A tyrosine heading a short loop, with two threonines and a proline behind it, is the landmark of this site on a proteinase inhibitor I42 chagasin domain-containing protein from Actinomycetes. The binder is a 64-residue miniprotein that meets the site with two helices. All structures and outcomes here come from computation, and no affinity has been measured.

The target, possibly one domain of the full protein: MKVRLLATVAALILSTVLGCHFESRNPPSTKTLQVPMNDVLTQSDISQNITLAVGNTLVVQLGSNYTTPYRWTPDAKIGDSAIVKQTSHEFVPPTSDALGAPGTEVWTFAALKPGSTTITTSYSSFVDKNAKPACTYTLSVTVR

The starting binder: MTEKEKLEEELLALMREARKAMLKMYYDGKAAGVEEDEEWQKAFGRKWLEFEGRVEALKKKIAQ

The two are predicted to dock like this:
């Protein structure tokens, strides 16, 4: 009788501890958003939405033609940097030599805290500083 | 080969030349760390506009 009681208590304690451990979190993941060059060239404003968990990495890939004077602003504007921060920006050249093959500008961001914010960048000519951006990209981010 | 087909081949060759030249200028500027320099950017823009002018002139010939 006492041995069965001890085994029952040990099982309950073990289940409680394991339950807390198993509910901690999923592994961090990477989420990717893409905008092809054709959309960049045909739309003055592009908006996207994404939901992230704390610890997620966000990759944003925007079409970019580096044979022209046009560039995305490398340091994206973040509404609340406590929620999301930019961790990198790079230009990835096209893998094809085909005429007109675009490159890609790639940003990475880290989801830091629960909340909502925006990420903004604009595709502008560095030789015509008075011109409006050719395209403005706005991302609405929710971190949960 | 027709005159139009010759002009279209010339247009493709010009566009390939422009792409190669602008890529080279970009990579040279990146390697030198000058891609944000105002004078480099002006030179890049002038070279790009020169090619654009030549491309448009050839497109007009093809359209005639």

Every residue named from 66 upward belongs to the target, and lower numbers belong to the binder. On helix 1, M22 and L23 rest on target T67, Y26 lies against Y66 and F91, M15 touches L99, and R19 hydrogen-bonds to the S96 backbone. On helix 2, F44 spans T67, T68, P69 and F126, W48 covers T68 and P69, and Q41 leans on F126. Each variant is made from the best design so far, the baseline, and compared with it.

The modelled interface after Y26I+Q41E is plausibly less stable. Isoleucine at binder position 26 keeps target Y66 but no longer reaches F91. E41 stays on F126 and adds a salt bridge to K129, while binder L49 picks up V127. A charge pair may be poor compensation for lost aromatic packing, though the two mutations cannot be judged separately.

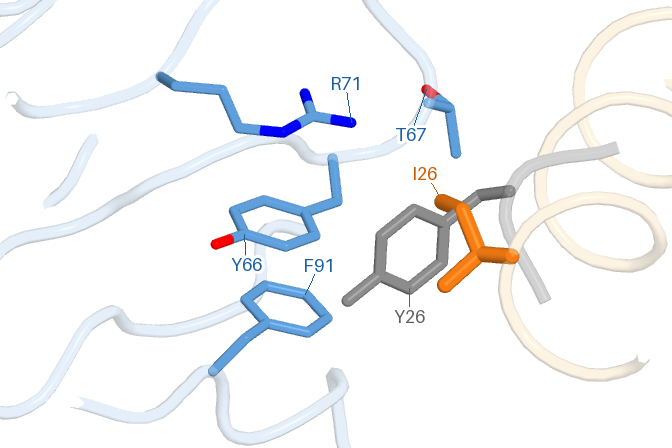
Y26I beside target Y66, T67, R71 and F91, with the old side chain gray, the new one orange and target residues blue. Only one of the repeated predictions is pictured each time, with dashes for its possible hydrogen bonds; only those that persist from model to model count as bonds in the text.

Here F44M+G45A sharply lowers predicted binding. M44 holds target T67 and F126 but lets go of T68 and P69. A45 packs against P69 and V127, where glycine only grazed V127. A flexible chain and an added methyl group apparently cannot replace a broad ring lying across the loop.

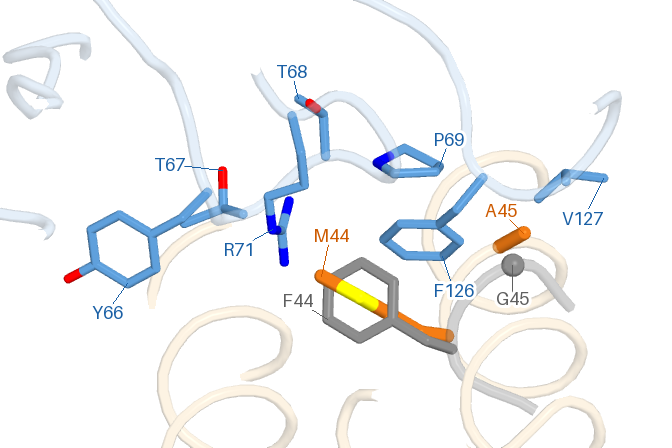
F44M+G45A with target Y66, T67, T68, P69, R71, F126 and V127.

The R19K+F44L variant's predicted affinity probably sinks far below the baseline. R19 supplied a hydrogen bond to the target backbone and F44 bridged the T67 loop to F126. The variant cannot be placed reliably on the target, so what the lysine and the smaller leucine do is unknown.

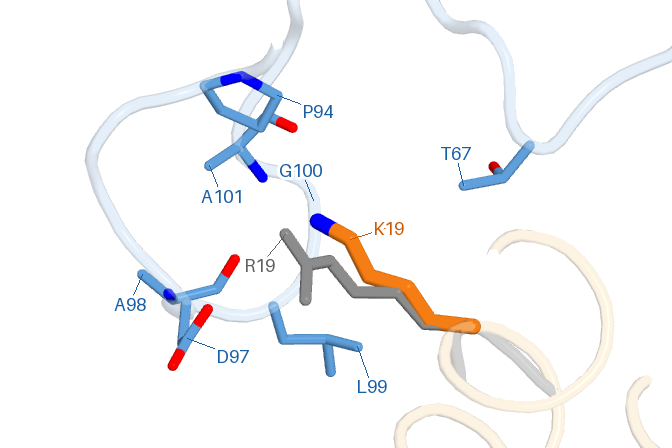
R19K, laid onto the earlier design's pose, with target T67, P94, D97, A98, L99, G100 and A101.

After W48F+E56A, the computed interface is plausibly more stable, and both mutations enter the baseline. F48 covers target T68 and P69 just as tryptophan did, and position 56 has no lasting contact before or after. The smaller ring might fit more easily, or alanine might favor the helix, but the contacts do not explain the gain.

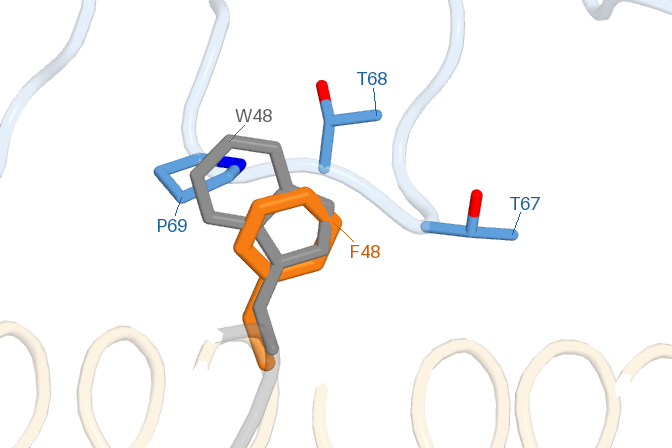
W48F with target T67, T68 and P69.

Here Y26I+Q41V+F44Y greatly lowers expected binding, and no trustworthy pose emerges. The mutations remove the ring that meets target Y66 and F91, replace a glutamine that in this baseline hydrogen-bonds to K129, and add a hydroxyl to the ring lying on the T67 loop. Any of these could contribute.

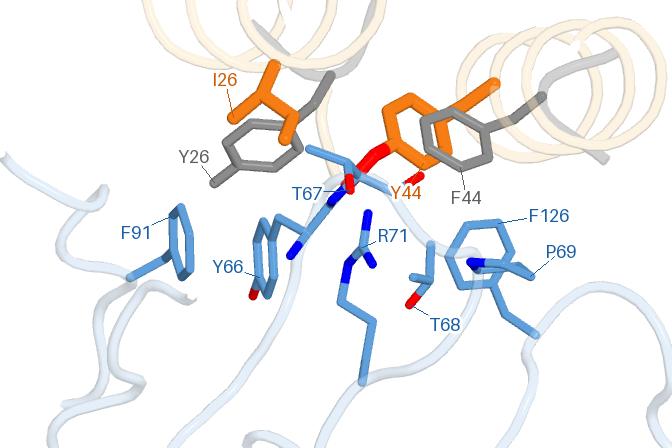
F44Y and Y26I with target Y66, T67, T68, P69, R71, F91 and F126.

The R19L+Y26R variant's computed affinity probably falls far below the baseline. L19 trades hydrogen bonds to the target backbone at S96 and A101 for packing against T67 and L99. R26 keeps Y66 but loses F91, which suggests that a flexible, charged side chain is a poor substitute for a ring on this aromatic patch.

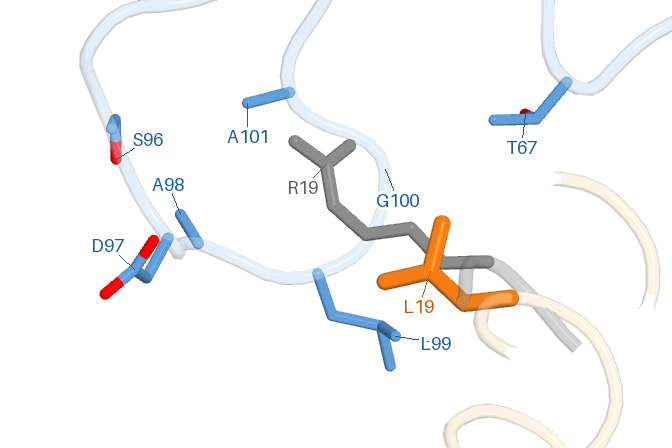
R19L with target T67, S96, D97, A98, L99, G100 and A101.

The modelled interface after R19E+Y27R is plausibly as stable as before, and the baseline stays. E19 gives up the bonds to target S96 and A101 but finds the G100 backbone and rests on L99. R27 loses the tyrosine's faint touch on F91 and P93. Tolerance of a charge reversal suggests that position 19 need not be positive.

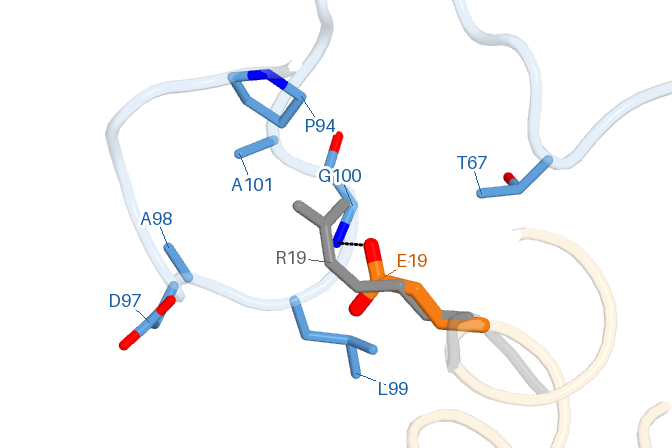
R19E with target T67, P94, D97, A98, L99, G100 and A101.

Here M15E+Y27W+F48M lowers predicted binding by a wide margin. E15 still meets target L99, M48 still covers T68 and P69, and W27 settles on P93. Binder R19 and W40 even gain packing on T67 and F126, respectively. The cost may lie in the kind of contact, with a carboxylate beside a leucine and no ring against the proline.

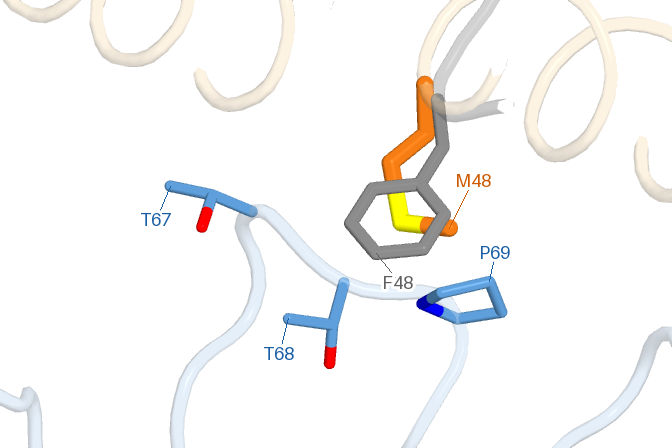
F48M with target T67, T68 and P69.

The Q41T+F44N variant's expected affinity probably drops far below the baseline, and its position on the target is uncertain. Threonine is shorter than the glutamine that reached F126 and K129, and small, polar asparagine offers little of the nonpolar surface that F44 laid on P69 and F126. Helix 2 has plausibly lost its anchor.

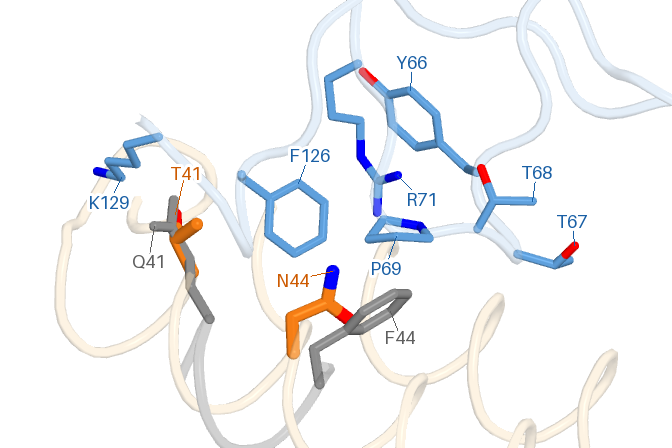
F44N and Q41T with target Y66, T67, T68, P69, R71, F126 and K129.

After W40F+F44Y, the predicted interface is plausibly much less stable. Y44 hydrogen-bonds to the target backbone at Y66 and T68 and keeps its packing on T68, P69 and F126, but loses T67. F40 gives up a slight touch on F126, and binder L23 gains Y66. New hydrogen bonds need not be a net gain, since burying a hydroxyl costs its bonds to water, and losing W40 may also disturb the binder itself.

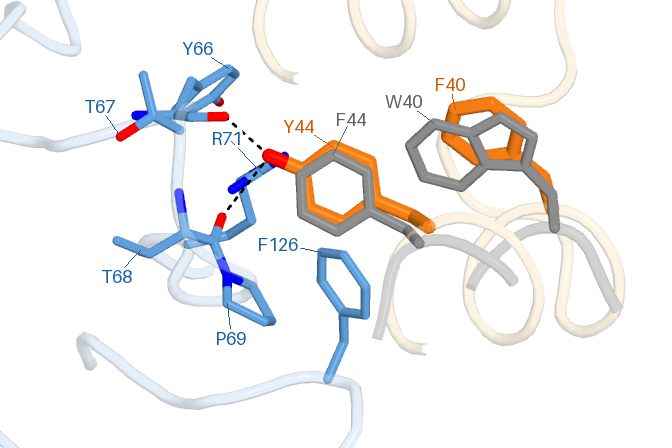
F44Y and W40F with target Y66, T67, T68, P69, R71 and F126.

Here Q41W+F44W steeply lowers computed binding. Two bulky indoles, a helical turn apart, replace side chains that both leaned on target F126. Crowding is a reasonable guess, but there is no dependable pose to check it against.

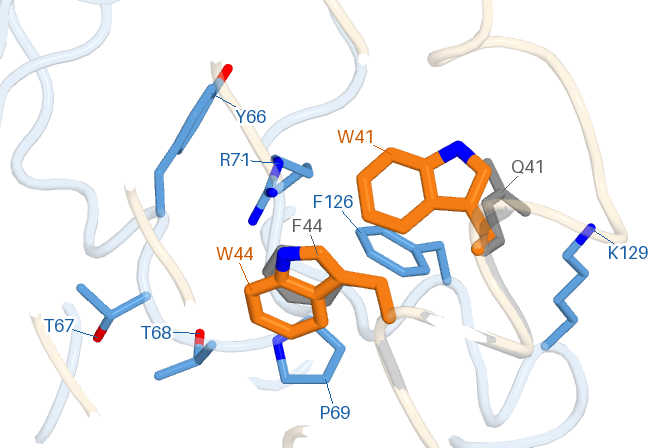
F44W and Q41W, laid onto the earlier design's pose, with target Y66, T67, T68, P69, R71, F126 and K129.

The L12E+Y26L variant's predicted affinity probably sinks below the baseline. E12 loses a marginal contact with target L99. L26, like isoleucine before it, keeps Y66 and misses F91, so nonpolar character without the reach of a ring seems insufficient here.

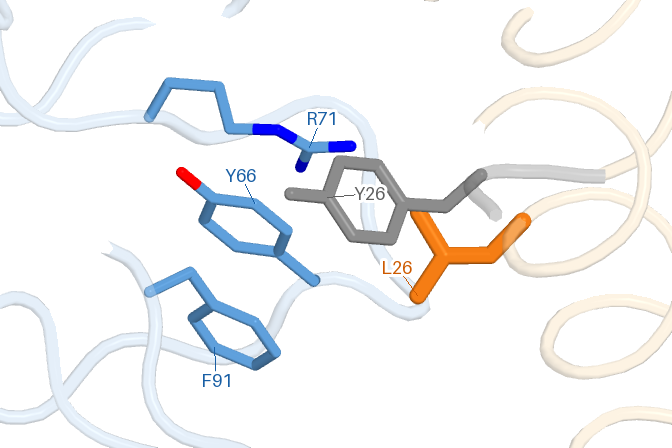
Y26L with target Y66, R71 and F91.

The computed interface after L23T+F48H is plausibly about as stable as before, so neither mutation is kept. Position 23 shifts from target T67 to Y66, where threonine both packs and hydrogen-bonds, and binder Y26 gains R71. H48 retains T68 and P69, consistent with another flat ring serving in place of phenylalanine, although opposite effects could be cancelling.

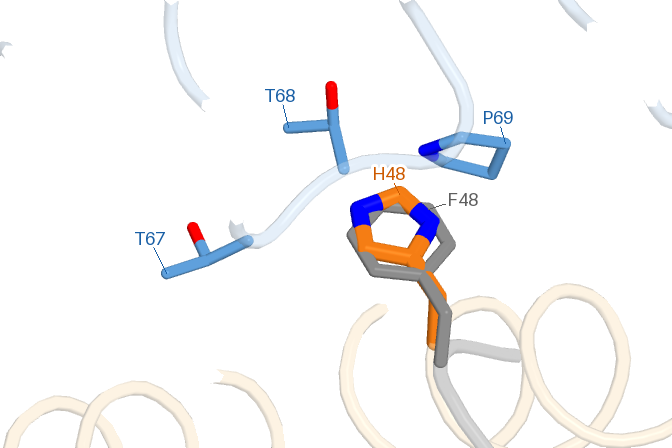
F48H with target T67, T68 and P69.

Here L23F+Y26R+Y27F lowers modelled binding. F23 leaves target T67 for P93, and F27 lies against Y66 and P93. R26 keeps F91 but loses Y66 and brings its positive charge close to target R71. That repulsion may help outweigh the gains elsewhere: a salt bridge from binder E36 to R71, and packing of R19 on L99 and W40 on F126.

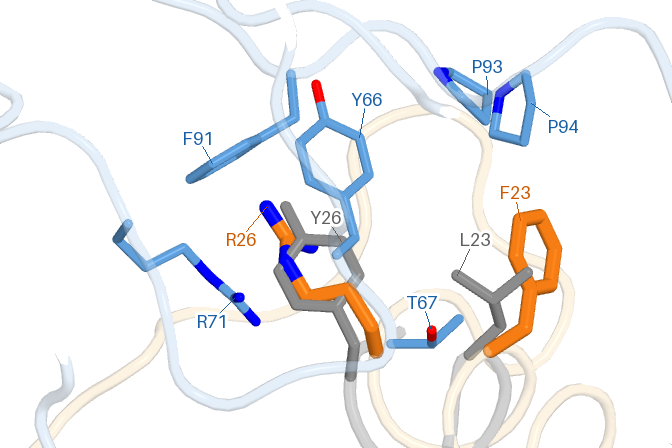
Y26R and L23F with target Y66, T67, R71, F91, P93 and P94.

The A18Y+L23W variant's predicted affinity probably rises above the baseline, and both mutations are carried forward. Where alanine made no lasting contact, Y18 rests on target T67 and hydrogen-bonds to both its side chain and its backbone. W23 keeps T67 and extends to Y66, F91 and P94. Binder R16 and R19 gain L99, while R19 loses its bond to A101. The larger rings seem to fill unused space, though their shares of the gain are unknown.

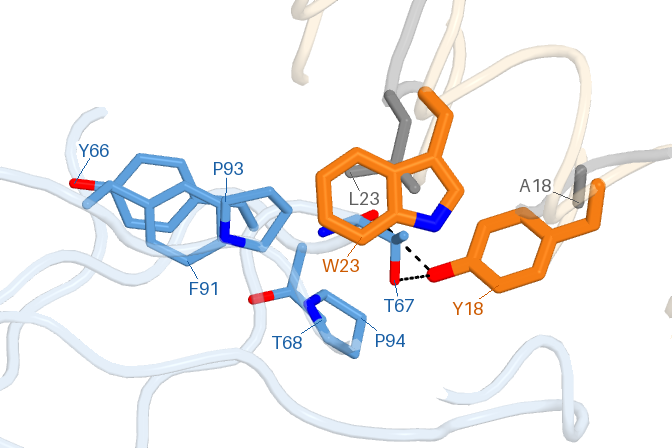
L23W and A18Y with target Y66, T67, T68, F91, P93 and P94.

After Y26W+F48I, the modelled interface is plausibly less stable. W26 still meets target Y66 and F91, and I48 still meets T68 and P69. The losses come at other binder positions: Y18's bond to the T67 backbone, Q41's bond to K129 and F44's packing on P69. The altered shapes may shift how the whole binder sits.

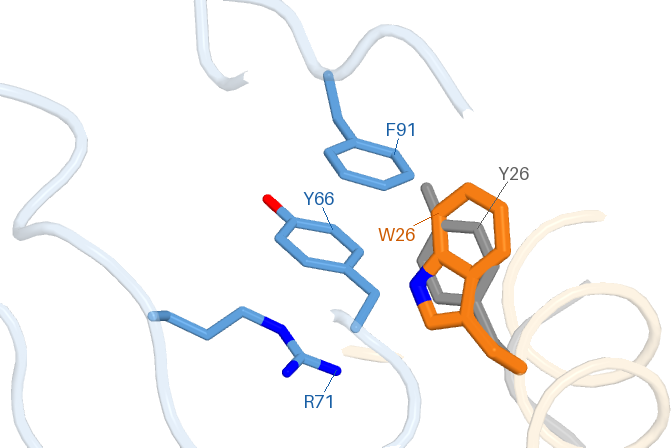
Y26W with target Y66, R71 and F91.

Here M15L+R19Y+V55I raises predicted binding, and all three are kept. Where arginine lay against target D97 and L99, Y19 covers T67, L99 and G100, linking two loops. L15 only brushes L99, which methionine packed against, position 55 remains out of steady contact, and binder Q41 loses its bond to K129. The tyrosine is a tempting explanation, but no variant isolates it.

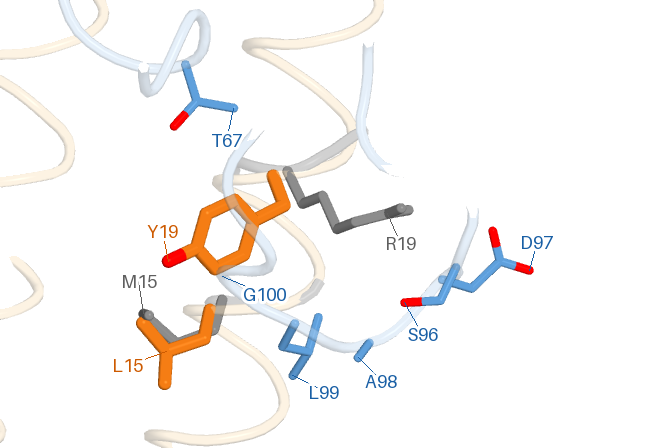
R19Y and M15L with target T67, S96, D97, A98, L99 and G100.

The best design overall carries M15L+A18Y+R19Y+L23W+W48F+V55I+E56A. Its interface is modelled with confidence, and it is predicted to bind far better than the starting binder.

Its sequence: MTEKEKLEEELLALLREYYKAMWKMYYDGKAAGVEEDEEWQKAFGRKFLEFEGRIAALKKKIAQ

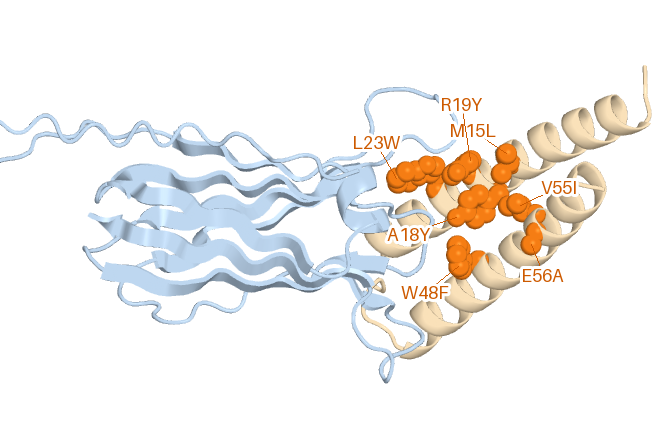
The final complex, with the target pale blue, the binder pale orange and side chains that differ from the start as orange spheres.

The predictions favor a binder that surrounds the target's Y66 to P69 loop with aromatic rings of particular sizes. On helix 2, they favor phenylalanine at 44, joining that loop to F126. Every variant replacing it, whether with an aliphatic, polar or larger aromatic side chain, fares far worse, although each carries another mutation too. At 48, a compact ring against T68 and P69 appears to suit best: phenylalanine is kept, histidine seems tolerated, and methionine and isoleucine appear only in poorer variants.

On helix 1, the favored set is tyrosine at 26 across target Y66 and F91, tryptophan at 23 reaching from T67 to P94, tyrosine at 18 hydrogen-bonding to T67, and tyrosine at the seemingly more permissive position 19, against L99 and G100. Binder M22, R16 and Q41 support these by packing on T67, L99 and F126, respectively. The predictions argue against trading the rings at 26, 44 and 48 for aliphatic chains, placing a positive charge beside target R71, or giving up established aromatic packing for an extra hydrogen bond or salt bridge.